# Designing a minibinder against a bacterial aspartate dehydrogenase

A tyrosine closed the target chain, offering a binder both an aromatic ring and terminal backbone atoms. The target was a bacterial aspartate dehydrogenase, possibly just one domain of it, and the binder was a helical protein of 92 residues. Structures and outcomes alike were computed: a prediction, not an assay, decided each comparison.

Target sequence: MTTTKLFKKKIPEQTYDKASQKPVIKASICNGEQIAGFKDLHTGKIEEVMLIKGPADLERFKKMYGIEDEIGKEY

Starting design: GPNLTEADKERIRREVREFIEEKLEEYDASEELKEFVRKHKDKWIEREIELSEDMSAEEVIQWPKEFMDDFIKHFKNNPDELRELIRRHERQ

The two are predicted to dock like this:
């Protein structure tokens, strides 16, 4: 047990593997949902992370993962 | 939180519908793309209104306009992808 970690307030850190994943918005006109997540570049499978209802949600997703660039939509 | 009035909802419907038709013409959308968008737009607009908790009517109008601009532009430029999207939607 390391005592140096018992009283440290943990700030949430969110990361993704930029070598194997890219951020995407999975979007559907048919069900009206935009879902931000990460696409595996080898398999094409999308890990869904959060529903995007408007620009505030998109900004929150970007800040959470340190994403500065525009995120592409996939239909 | 504050809720959209029925007048707000009708304004959102009108303005988003008008925007969609303007963009279908502006991008010279194919008949396939026009048919697909027109088939789904009203149900999609109602869902956007339903998801707009705590947004003003102006915010609820702007977000779907930006979505539809991107959507129509994308599929105008990617007809093979449009045909695949249509096929996926027709499967039961």
């Amino acid at each position: 047990m390391t005592t140096t970690k018992l009283f440290k307030k943990k700030i949430p850190e969110q990361t993704y593997d930029k070598a194997s994943q890219k951020p995407v918005i999975k979007a559907s006109i048919c069900n009206g949902e935009q879902i931000a997540g990460f696409k595996d570049l080898h398999t094409g499978k999308i890990e869904e992370v959060m529903l995007i209802k408007g620009p505030a949600d998109l900004e929150r997703f970007k800040k959470m993962y340190g994403i500065e660039d525009e995120i592409g939509k996939e239909y | 939180g504050p809720n959209l009035t029925e007048a707000d909802k009708e304004r959102i419907r009108r303005e988003v519908r008008e925007f969609i038709e303007e963009k279908l013409e502006e991008y010279d959308a194919s008949e396939e793309l026009k048919e697909f968008v027109r088939k789904h737009k009203d149900k999609w607009i109602e869902r956007e209104i339903e998801l707009s908790e705590d947004m003003s009517a102006e915010e609820v109008i702007q977000w779907p306009k930006e979505f539809m601009d991107d959507f129509i532009k994308h599929f105008k430029n990617n007809p093979d992808e449009l045909r695949e999207l249509i096929r996926r939607h027709e499967r039961q």

At the start, binder Phe67, Phe71, His74 and Phe75 gathered around that tyrosine, target Tyr75. Binder Phe36, His40, Trp44, Met68 and Phe71 surrounded target Ile29, while binder Trp63 lay along target Ile52 to Pro55. Each step made substitutions in the best binder so far, called the incumbent, and was judged against it.

Step 1. The W63Q+F71M variant's predicted affinity for the target fell sharply. No reliable binding pose emerged, so its new contacts could not be read. On helix 3, binder Trp63 had covered the target stretch around Gly54, and binder Phe71 had bridged target Ile29 and Tyr75. Flexible side chains probably replaced these broad rings poorly, though neither substitution could be blamed alone. The starting design remained the incumbent.

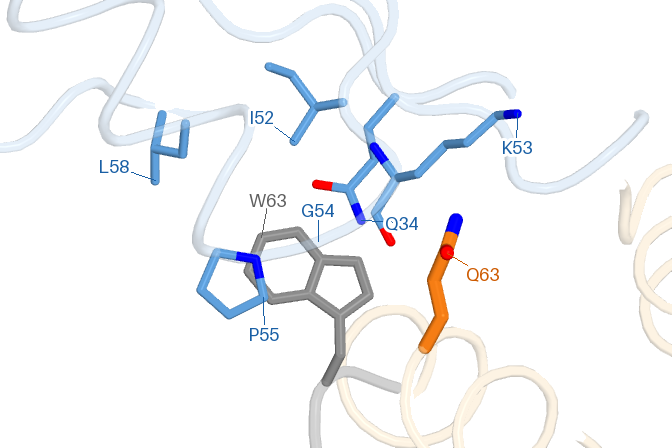
W63Q is shown near target Ile52 to Pro55, with the old side chain gray, the new one orange and target residues blue. These views use one predicted model apiece and draw its polar contacts as dashes; the description keeps to bonds found in a majority of the models.

Step 2. Variant W63T+F67I brought a large loss of predicted affinity. Again the binder could not be placed with confidence. Besides Trp63, it gave up Phe67, which had touched target Ala27, Gln34, Lys73 and Tyr75. The smaller, branched replacements plausibly lacked the reach of the rings, and the pair was discarded.

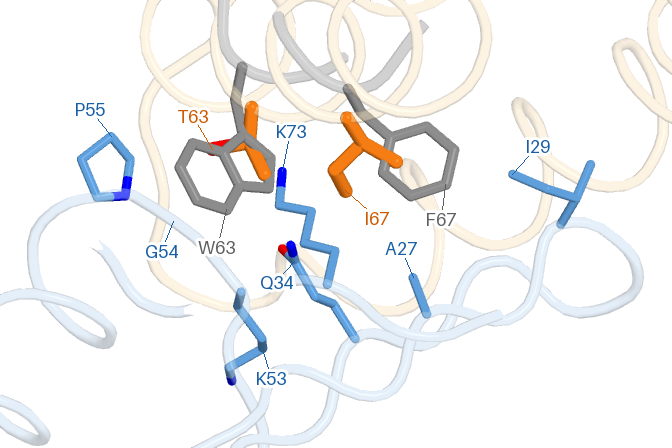
F67I and W63T are shown with target residues including Ala27, Gln34, Pro55 and Lys73.

Step 3. The prediction was that D54E+F75H strengthened binding. Binder His75 met target Tyr75 as phenylalanine had, but with a more polar ring. The binder's loop residue 54, previously without a stable partner, now approached the like-charged target Asp57, and binder Trp63 exchanged target Lys53 for Leu58. These contacts did not readily explain the gain. The variant became the incumbent.

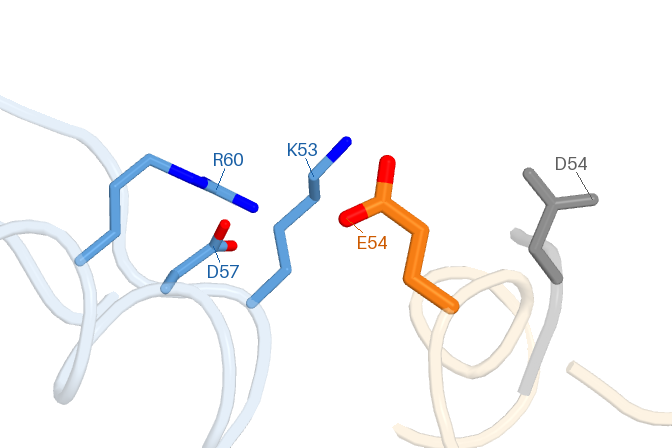
D54E is shown with target Lys53, Asp57 and Arg60.

Step 4. In the presence of M55D+H75L, modelled binding appeared essentially unaffected. Binder Asp55 lost methionine's contact with target Gly54, and binder Leu75 let go of target Tyr75. Binder Glu53 also replaced Glu54 near target Asp57. Either the lost contacts mattered little or opposing effects cancelled. The incumbent stayed.

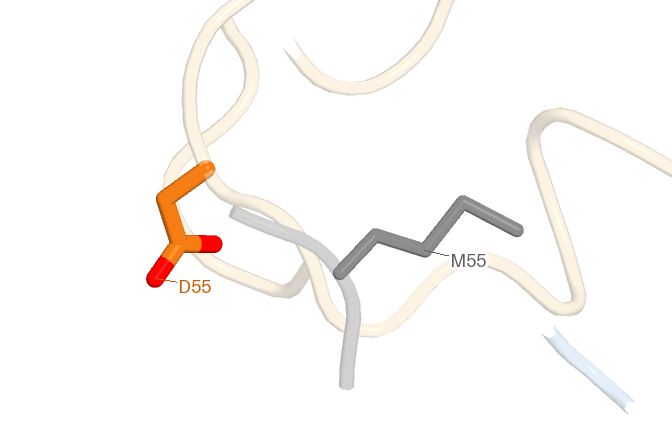
M55D is shown with the old binder laid onto the new pose and no target residue near enough to draw.

Step 5. With F36L+E54I+M55L+H75F in place, predicted binding was weaker than for the incumbent. Binder Leu36, on helix 2, no longer held target Ile29, and binder Leu55 only grazed the region around target Gly54. Binder Ile54 removed the like-charge pairing, while the restored Phe75 still met target Tyr75. Thinner packing at target Ile29 was one plausible cause, and nothing was kept.

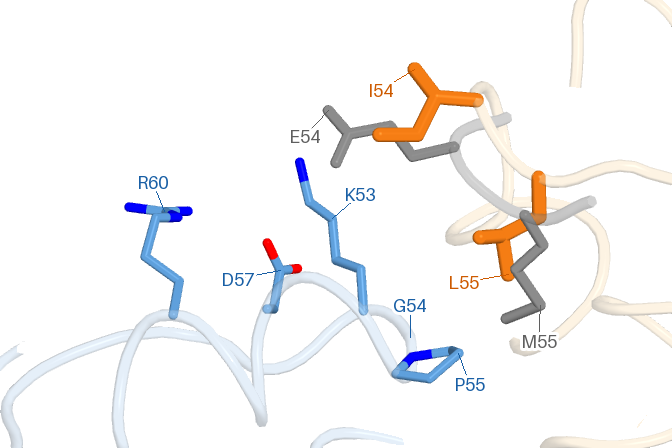
M55L and E54I are shown with target Lys53, Gly54, Pro55, Asp57 and Arg60.

Step 6. The L85T+R88N variant was expected to bind far less tightly than the incumbent. On helix 4, binder Arg88 had donated a hydrogen bond to the backbone of target Tyr75, a residue the shorter asparagine scarcely reached. Binder Thr85 engaged that tyrosine more fully than leucine had, and binder His89 gained a hydrogen bond to target Ser28, but these apparently did not compensate. Both substitutions were dropped.

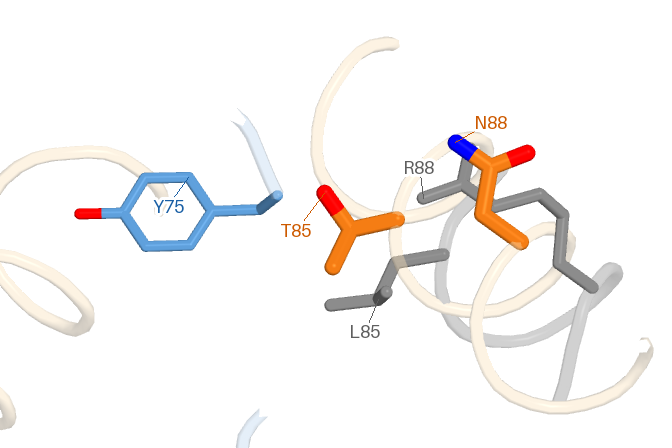
R88N and L85T are shown beside target Tyr75.

Step 7. The F36V+E54R+E59I+H74F variant's computed affinity decreased greatly. Binder Ile59 and Phe74 preserved their predecessors' contacts with target Pro55 and Tyr75, respectively, and binder Arg54 found no partner, despite opposing target Asp57 in charge. Binder residues 36, 47 and 51 lost their packing against target Ile29, Gly32 and Lys53, respectively, suggesting that helix 2 had loosened. The incumbent was unchanged.

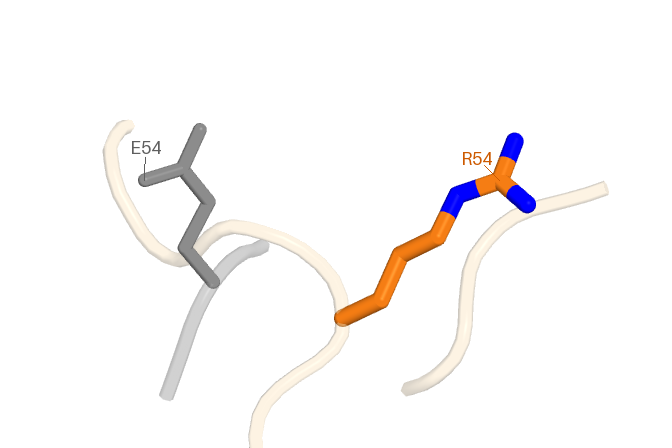
E54R is shown with the old binder laid onto the new pose and no target residue within drawing range.

Step 8. Variant E48K+H89F gave a loss of predicted affinity. Binder Lys48 hydrogen-bonded to the backbone of target Gly32, which glutamate had only brushed, and binder Phe89 rested on target Cys30 as histidine had. The contacts left the loss unexplained, a reminder that an added hydrogen bond need not improve a design. The pair was set aside.

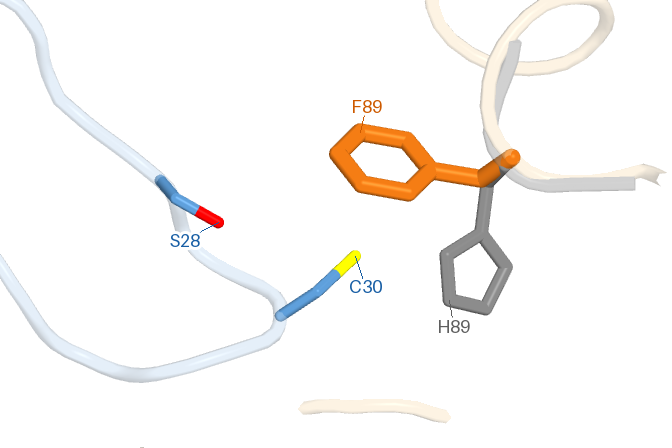
H89F is shown with target Ser28 and Cys30.

Step 9. I20T+S30P+K43R+V60A was predicted to strengthen binding. Binder Lys43 had made no lasting contact, whereas Arg43 reached from helix 2 to hydrogen-bond with the backbone of target Cys30. Arginine's guanidinium group is well suited to a loop's exposed carbonyls. Binder Trp63 also regained target Lys53. Binder positions 20, 30 and 60 had no stable target contact before or after, but could have acted through the fold, so Arg43 was only the most visible explanation. All four substitutions entered the incumbent.

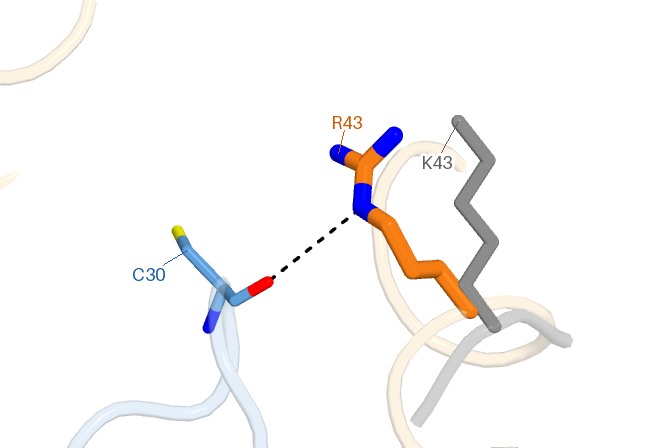
K43R is shown beside target Cys30.

Step 10. In the presence of F36E+M68W+F71N+H89W, modelled binding appeared greatly diminished. Binder Phe36, Met68 and Phe71 had enclosed target Ile29; of their replacements, only Asn71 even grazed it. The binder adopted another pose, with its residue 89 moving from target Cys30 to Lys53. Charge, polarity and extra bulk probably disrupted the hydrophobic cluster together, and the variant was discarded.

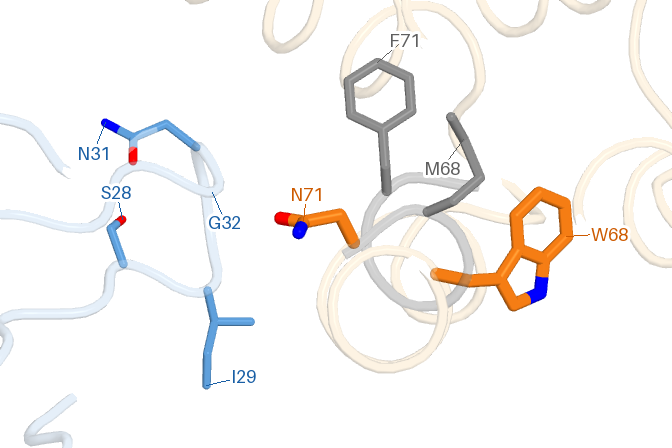
F71N and M68W are shown near target Ser28, Ile29, Asn31 and Gly32, with the old binder laid onto the new pose.

Step 11. With D8E+M68I in place, predicted binding was weaker than for the incumbent. Binder position 8, on helix 1, engaged the target in neither form. Binder Ile68 lost methionine's contact with target Ile29, and neighbouring binder Phe67 lost that contact too. A long, unbranched side chain seemed to fit better here, even though binder Trp44 gained a hydrogen bond to the target backbone. Neither substitution was kept.

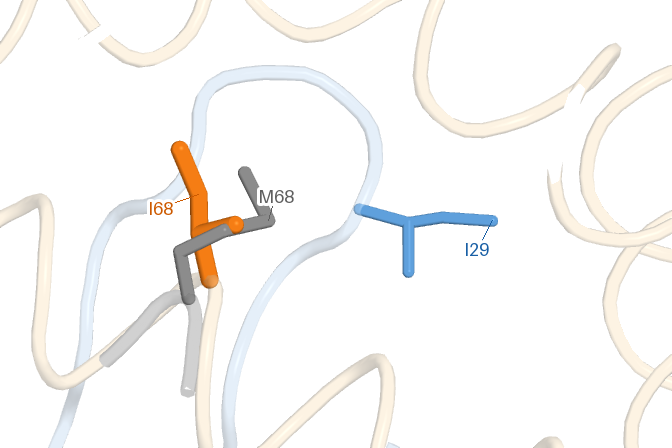
M68I is shown beside target Ile29.

Step 12. The D28G+L85V variant was expected to bind less tightly than the incumbent. Binder Val85 settled against target Tyr75, which leucine had hardly met, while binder Trp44 lost target Gly32. Binder position 28 remained without a partner, though glycine may have made its loop more mobile. As in step 6, fuller contact at position 85 accompanied a poorer result, for no clear reason. The incumbent stood.

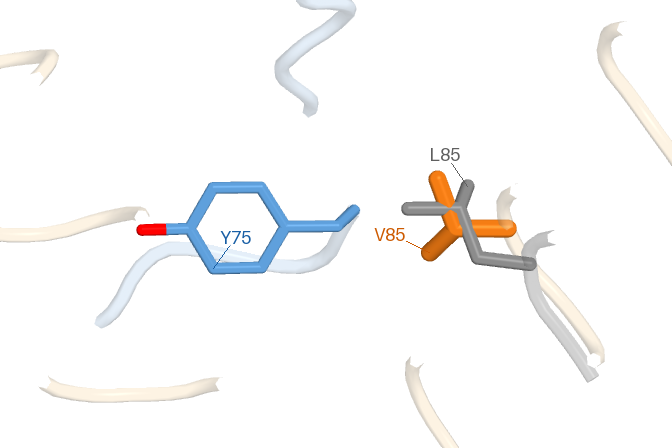
L85V is shown beside target Tyr75.

Step 13. The H40K+S56T variant's predicted affinity dropped steeply. Binder Lys40 kept histidine's contact with target Cys30 and added target Ile29, while binder loop position 56 stayed unengaged. Binder Arg47 even gained a hydrogen bond to the backbone of target Asn31. The contacts alone did not account for the drop, although placing a positive charge beside hydrophobic residues may have been costly. The pair was rejected.

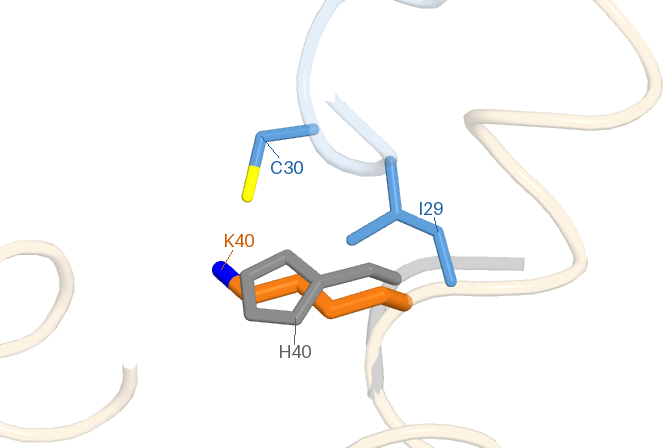
H40K is shown with target Ile29 and Cys30.

Step 14. Variant E48D+D70V produced a large loss of predicted affinity. It yielded no trustworthy pose. Binder Glu48 had only skimmed target Gly32, but binder Asp70 had formed a salt bridge with target Lys73, which valine cannot make. Losing that charge pair was the likelier cause, though it was never tested alone. The incumbent was retained.

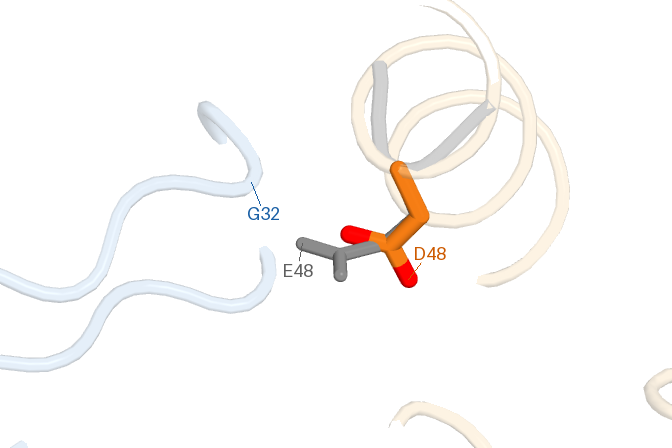
E48D is shown near target Gly32, with the variant laid onto the earlier design's pose.

Step 15. The prediction was that F36W+R47K+F71V+H89W weakened binding severely. Binder Lys47 kept the salt bridge to target Glu33, and binder Val71 and Trp89 kept their predecessors' partners. However, binder Trp36 held target Ile29 without Cys30, and binder Trp44, Trp63 and Phe67 lost target Gly32, Leu58 and Ala27, respectively. The altered side-chain sizes may have disturbed the fit across the interface. Nothing was carried forward.

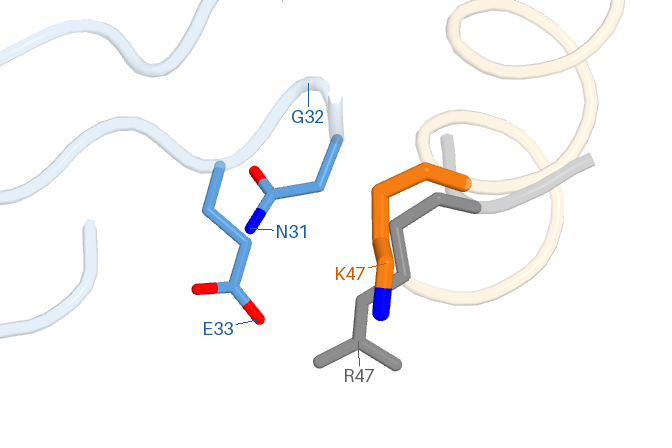
R47K is shown with target Asn31, Gly32 and Glu33.

Step 16. In the presence of P64A+E66Q, computed binding appeared diminished. Neither position on binder helix 3 held the target before or after. Yet binder Phe36 and His40 lost target Ile29 and Cys30, respectively, while binder Arg43 and Trp44 gained hydrogen bonds to the target Ile29 backbone. The effect was presumably indirect, perhaps through a change in helix shape without proline. The pair was not adopted.

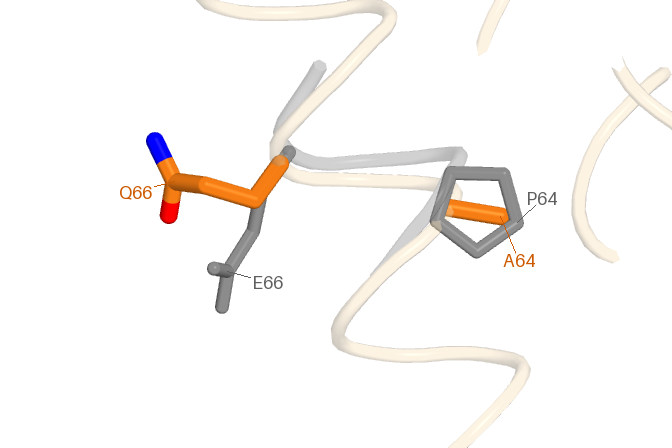
E66Q and P64A are shown with no target residue close enough to draw.

The best design overall came from step 9 and carried I20T+S30P+K43R+D54E+V60A+F75H. Its predicted binding was far better than the starting design's, and its interface was modelled with confidence.

Final design: GPNLTEADKERIRREVREFTEEKLEEYDAPEELKEFVRKHKDRWIEREIELSEEMSAEEAIQWPKEFMDDFIKHHKNNPDELRELIRRHERQ

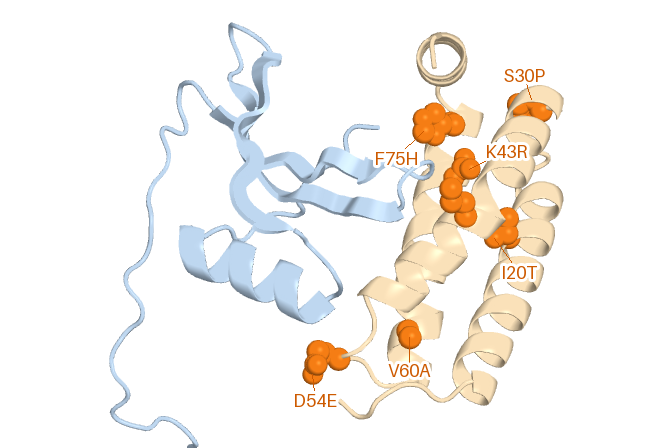
The whole final complex is shown with the target pale blue, the binder pale orange and side chains that differ from the start as orange spheres.

For this target, the predictions favored a hydrophobic, largely aromatic binding face, although substitutions always came in groups and each residue's role remained an inference. Binder Phe36, Trp44 and the flexible Met68 enclosed target Ile29, binder Phe67 and Phe71 spanned from there to target Tyr75, and the broad ring of binder Trp63 covered target Ile52 to Pro55 and Leu58.

Around that face, they favored long arginines at binder positions 43 and 88 for the backbones of target Cys30 and Tyr75, an acid at binder position 70 for target Lys73, and histidines at binder positions 40 and 89 beside target Cys30. Binder Arg47 paired with target Glu33, while binder positions 55 and 75 seemed more forgiving. The predictions disfavored variants that shrank the central rings, put charge beside target Ile29, or gave up binder Asp70 or Arg88.